Design review of a minibinder against a Verrucomicrobiota C-type lectin domain protein

The target was a C-type lectin domain-containing protein from Verrucomicrobiota, possibly a single domain of it, with this sequence: MMKHVLILLWMLMGMSLAQQPASPKPPLGVPADAKLFNGKWYAVILDKADWQAAQSRCKQKGGQLVCIHDKATSDFITSLTKLRVWLGATDEKVDGKWVWVDGKEMTFTNWAKGDPSNTQGRETCLRTGAGGLWSDTPKSWDAYAEFQVVGYICEWKAR

The 66-residue starting binder had this sequence: QEEEEKEEQRKDDQIEIEEAMETLIQIIQKKIQNPTNGGLFTPDELNKISILLDQLIFLLKKKAAQ

The modelled site on the target consisted mostly of loops, including Lys82 to Arg84, Ala130 and Gln148, together with Leu46 on a strand and Tyr144 in a helix. All structures and binding effects here were computed, and none was measured.

The starting binder served as the first running best. It could not be placed reliably on the target, so its residues had no assignable contacts.

Round 1 changed binder glutamate 19, in the first helix, to methionine. The result was likely a poorer binder than the running best. It also lacked a reliable placement, leaving the decline unexplained.

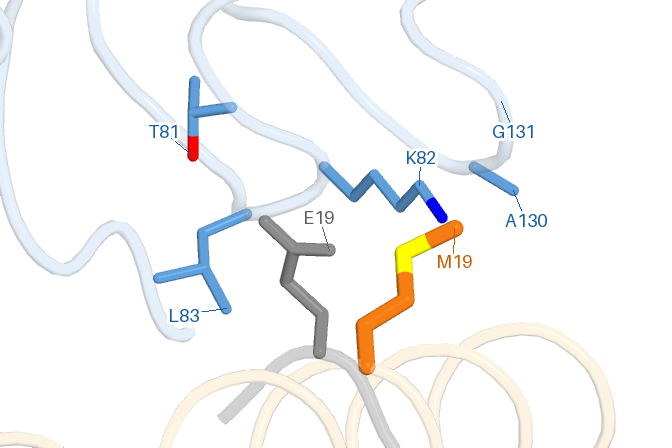
Binder glutamate 19 to methionine, with the old side chain gray, the new one orange and target residues, including Lys82 and Leu83, blue. The close-ups each come from a single predicted structure, whose polar contacts are dashed; the discussion ignores those that don't recur across predictions.

Round 2 combined aspartate 12 to tryptophan in the binder's first helix with lysine 48 to isoleucine and isoleucine 51 to methionine in its second. With these edits, the binder was predicted to grip more loosely than the running best. The added hydrophobic surface brought no defined interface.

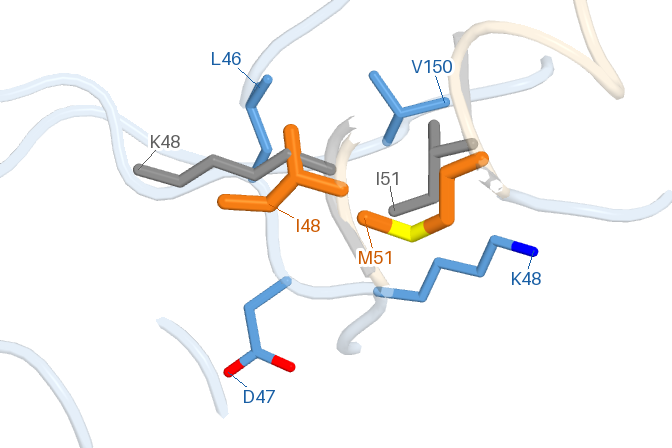
Binder lysine 48 to isoleucine and isoleucine 51 to methionine, overlaid near target Leu46, Asp47 and Val150.

Round 3 changed binder glutamine 55, in the second helix, to glycine. In short, binding was likely worse. No dependable contacts emerged, although glycine's flexibility may have destabilized the helix.

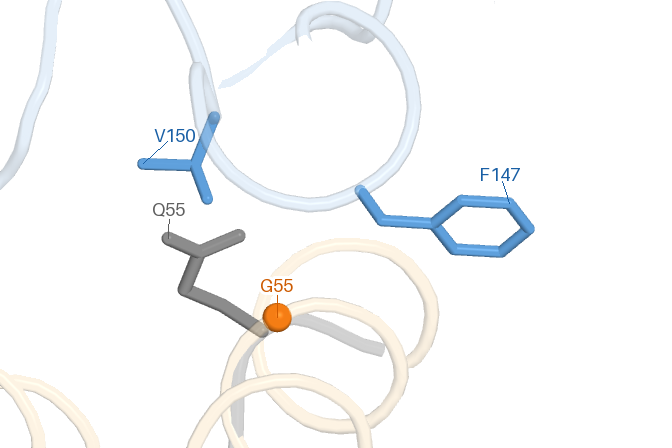
Binder glutamine 55 to glycine, overlaid near target Phe147 and Val150.

Round 4 paired glutamate 16 to aspartate in the binder's first helix with lysine 62 to glutamate in its second. The variant was likely on par with the running best. Its placement stayed uncertain, and neither edit was kept.

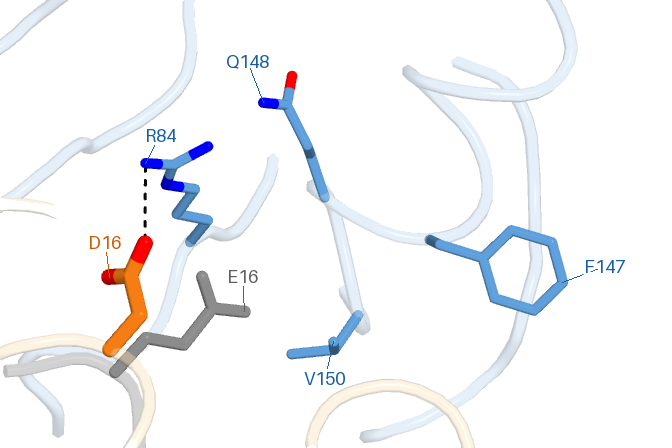
Binder glutamate 16 to aspartate, with target Arg84 and Gln148.

Round 5 changed binder asparagine 47, in the second helix, to valine. The binder was expected to hold on about as tightly as the running best. It still had no settled position, and the edit was dropped.

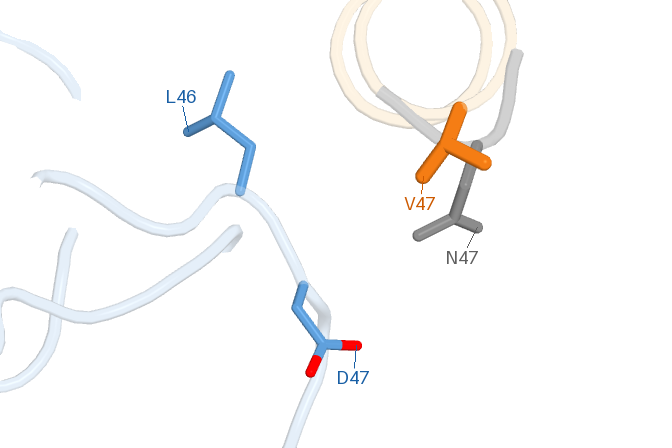
Binder asparagine 47 to valine, with target Leu46 and Asp47.

Round 6 changed glutamine 9 to methionine and glutamate 16 to arginine, both in the binder's first helix. The verdict was likely worse binding, with no trustworthy contacts to explain it. The starting design remained the running best.

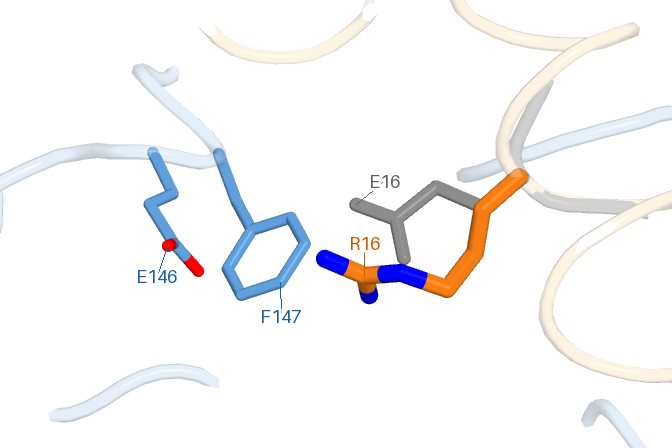
Binder glutamate 16 to arginine, overlaid near target Glu146 and Phe147.

Round 7 changed binder glutamate 19 to threonine, lysine 48 to glutamine and glutamine 55 to alanine. This was likely a better binder than the running best, and all three edits were carried forward. An interface could now be read: Thr19 lay against target Lys82 and Leu83, Gln48 met target Leu46, and Ala55 grazed target Gln148 and Val150. Removing charges beside the two leucines may have helped, as may alanine's preference for helices, but no edit was isolated.

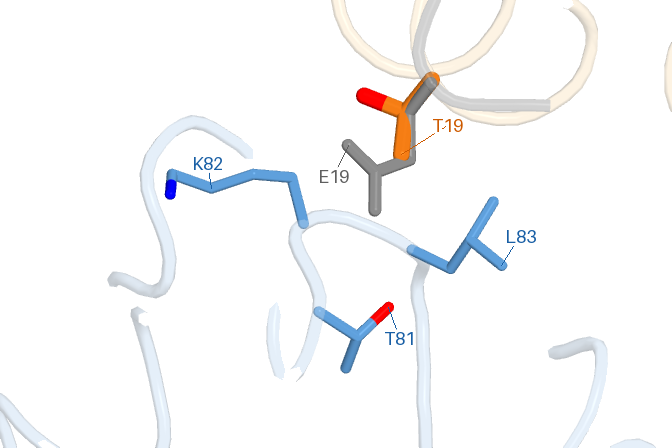
Binder glutamate 19 to threonine, with target Thr81, Lys82 and Leu83.

Round 8 changed leucine 52 to phenylalanine in the binder's second helix, where the leucine touched target Leu46 and Leu83. The predicted grip was far looser than that of the running best, and the binder lost its defined placement. The rigid ring was probably too bulky for this hydrophobic patch.

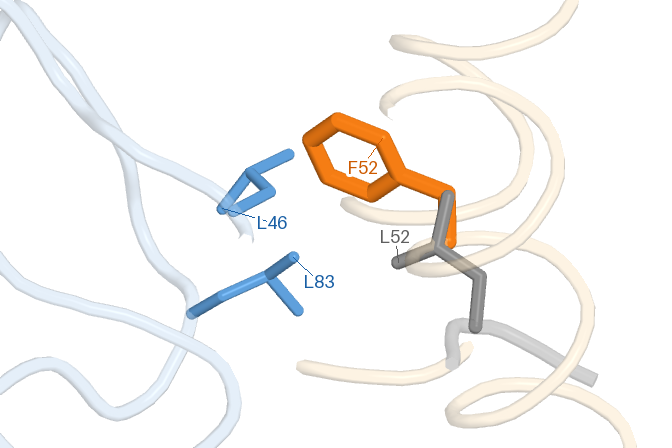
Binder leucine 52 to phenylalanine, with target Leu46 and Leu83.

Round 9 changed binder isoleucine 15 to leucine, alanine 20 to arginine and leucine 59 to phenylalanine. The old residues had respectively touched target Ala130, brushed Leu83 and rested on Gln148. In brief, binding was likely far worse. The variant could not be positioned reliably; crowding by the larger side chains was plausible, but no single edit could be blamed.

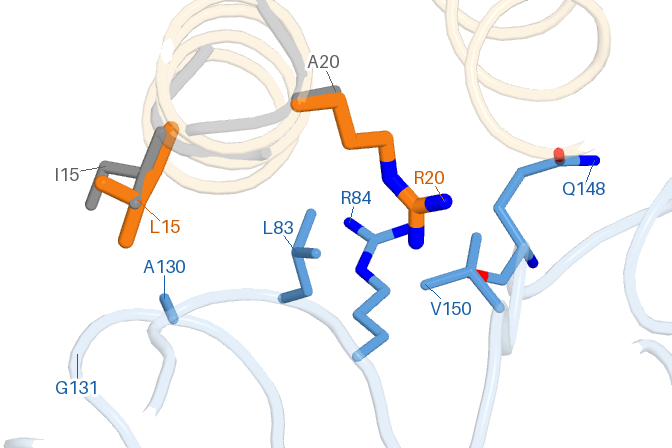
Binder isoleucine 15 to leucine and alanine 20 to arginine, overlaid on the earlier pose near target Leu83 and Ala130.

Round 10 changed binder glutamate 16 to glutamine. The glutamate had lain against target Leu83 and Arg84 and hydrogen-bonded to the Arg84 backbone. The variant was likely a far better binder and became the running best. Gln16 kept those contacts and added a hydrogen bond to the target's Gln148 backbone, while binder Asp12 reached target Gly129. An amide can donate as well as accept hydrogen bonds, which probably let it bridge two target loops as a carboxylate could not.

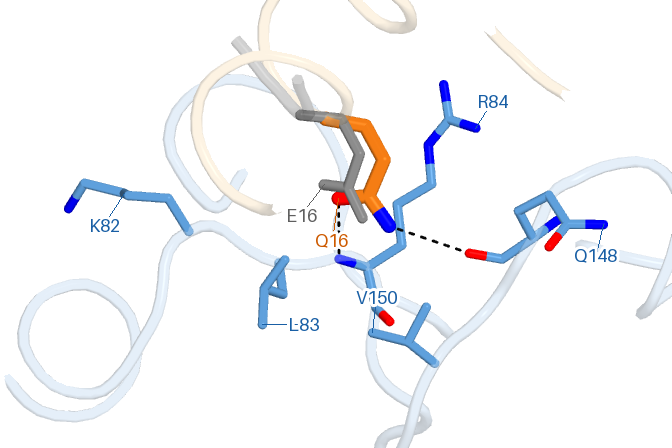
Binder glutamate 16 to glutamine, with target Leu83, Arg84 and Gln148.

Round 11 changed isoleucine 51 to valine and phenylalanine 58 to leucine in the binder's second helix. Ile51 had touched target Asp47, Lys48 and Val150, and Phe58 target Glu146 and Gln148. The binder was predicted to grip more tightly than the running best, and both edits were kept. Val51 retained target Asp47 and Val150, and Leu58 retained Gln148. Backbone hydrogen bonds now linked binder Val51 and Ala55 to target Tyr144, and binder Asn47 bonded to target Asp47. Together, the smaller side chains may have made room for the tyrosine against the helix.

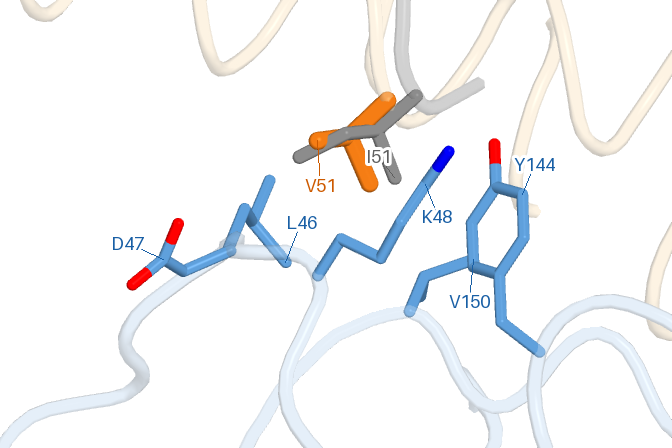
Binder isoleucine 51 to valine, with target Asp47, Tyr144 and Val150.

Round 12 changed binder aspartate 12 to glutamate and threonine 19 to alanine. Asp12 had formed a salt bridge with target Arg84 and a hydrogen bond to the Ala130 backbone, while Thr19 touched target Lys82 and Leu83. The upshot was likely far worse binding. Glu12 paired with target Arg84 and Arg127 but left Ala130, and Ala19 kept the threonine's neighbors. The binder shifted, separating its Gln16 from target Leu83 and breaking the hydrogen bonds of its Asn47 and Val51. Those losses may have outweighed the added charge pairing.

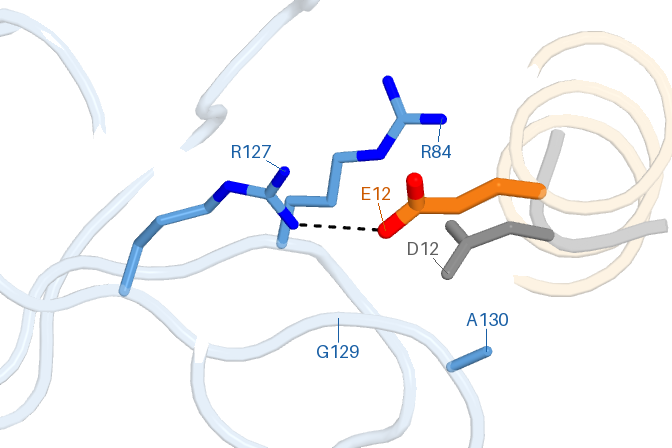
Binder aspartate 12 to glutamate, with target Arg84, Arg127 and Ala130.

Round 13 changed binder aspartate 12 to histidine, glutamine 16 to valine and aspartate 54 to proline. On the target, Asp12 had held Arg84 and Ala130, Gln16 had bridged two loops, and Asp54 had touched Tyr144. The modelled grip was far looser than that of the running best. His12 made hydrogen bonds but no salt bridge, Val16 only skimmed the surface, and binder Ala55 lost target Tyr144, though Pro54 still touched it. Both the missing polar contacts and a proline within the helix could have contributed.

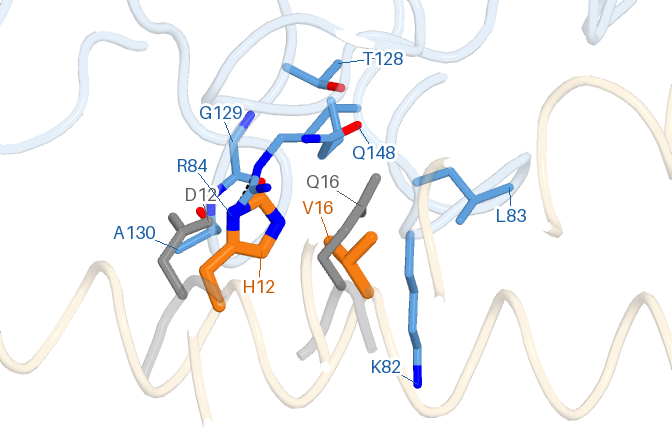
Binder aspartate 12 to histidine and glutamine 16 to valine, with target Leu83, Arg84 and Ala130.

Round 14 returned binder glutamine 16 to glutamate and glutamine 48 to lysine. The former had bonded to the backbones of target Arg84 and Gln148, and the latter had touched target Leu46. Put briefly, binding was likely far worse. Binder Lys48 still met Leu46, but Glu16 traded the backbone bonds for a salt bridge with Arg84, which binder Asp12 lost. The two acids may have competed for one arginine, and the result agreed with round 10.

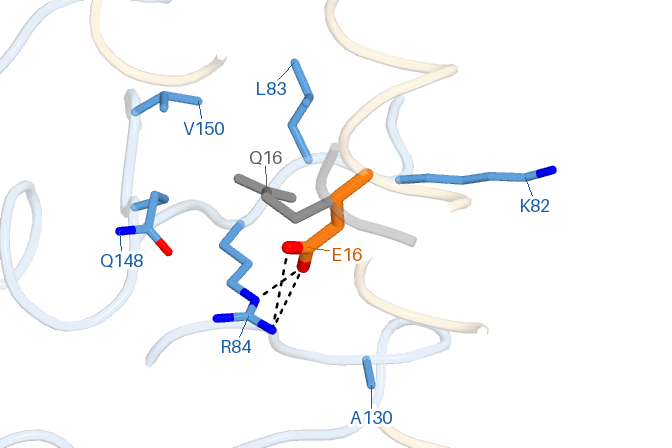
Binder glutamine 16 to glutamate, with target Leu83, Arg84 and Gln148.

Round 15 changed binder aspartate 12 to glutamate and leucine 59 to proline. Asp12 had engaged target Arg84 and Ala130, and Leu59 target Gln148. This was likely a far poorer binder than the running best. Both positions kept those partners, and Glu12 added target Arg127. However, the second helix lost its hydrogen bonds to target Tyr144, and its Leu52 left target Leu83. That suggested distortion by proline, though the glutamate may have shared the cost.

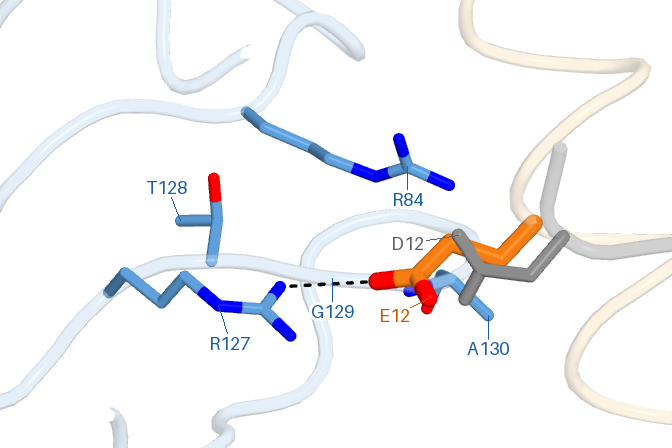
Binder aspartate 12 to glutamate, with target Arg84, Arg127, Gly129 and Ala130.

Round 16 changed binder alanine 55 to leucine and leucine 59 to lysine. Both had touched target Gln148, and Ala55 also Tyr144. The binder was expected to grip about as tightly as the running best, which stayed unchanged. Leu55 reached target Val150 and Lys59 hydrogen-bonded to Gln148, but the binder shifted and its first helix lost polar contacts with target Arg84 and Ala130. Gains and losses apparently cancelled.

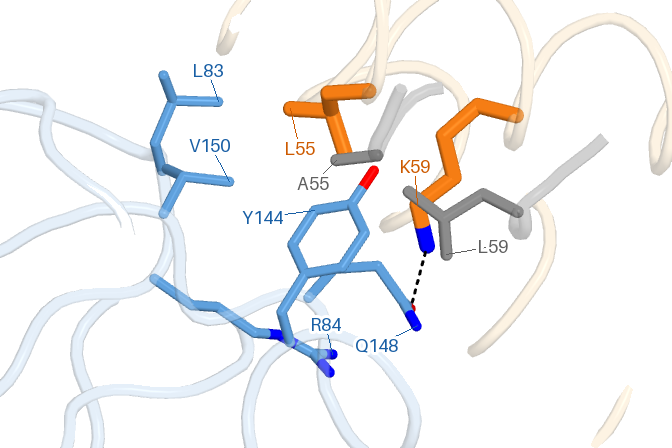
Binder alanine 55 to leucine and leucine 59 to lysine, with target Tyr144, Gln148 and Val150.

Round 17 changed binder glutamine 16 to tryptophan and leucine 58 to glutamate. Gln16 had linked the backbones of target Arg84 and Gln148, and Leu58 had rested against Gln148. In short, binding was likely worse. Trp16 kept only the Gln148 hydrogen bond, consistent with a ring nitrogen that donates but does not accept, and Glu58 merely grazed target Ala145. Either change could have accounted for the decline.

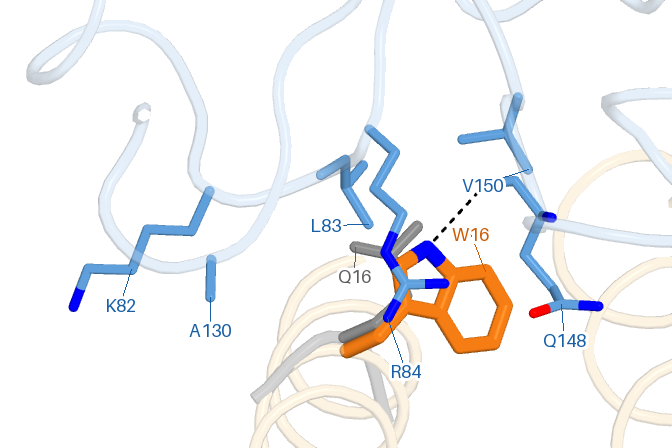
Binder glutamine 16 to tryptophan, with target Leu83, Arg84 and Gln148.

The best design overall came from round 11 and was predicted to bind far better than the start. It carried Gln16, Thr19, Gln48, Val51, Ala55 and Leu58, giving this sequence: QEEEEKEEQRKDDQIQIETAMETLIQIIQKKIQNPTNGGLFTPDELNQISVLLDALILLLKKKAAQ

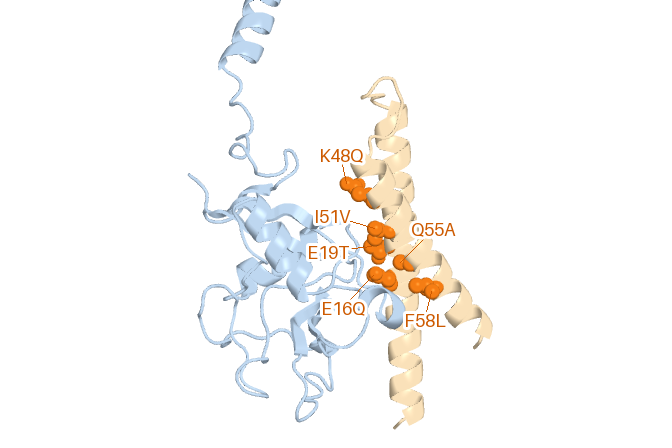
The whole final complex, with the target pale blue, the binder pale orange and side chains that differ from the start as orange spheres.

On the binder's first helix, the predictions most clearly favored glutamine at position 16, a neutral side chain able to bond to the backbones of both target Arg84 and Gln148. In the best design, binder Asp12 and Asp13 supplied the charge pairing with Arg84, while Ile15 covered target Ala130 and Thr19 met target Lys82 and Leu83.

On the second helix, they favored modestly sized aliphatic side chains: Leu52 against target Leu46, Leu83 and Val150, Val51 and Ala55 beside target Tyr144, and Leu58 and Leu59 against target Gln148. The binder's neutral Asn47 and Gln48 met target Asp47 and Leu46, respectively.

Single edits argued against phenylalanine at binder position 52 and glutamate at 16. With less certainty, because the edits came in combinations, the predictions also disfavored replacing Asp12, putting valine or tryptophan at 16, and placing proline in the second helix. Added salt bridges brought no predicted benefit when existing backbone hydrogen bonds were lost along the way.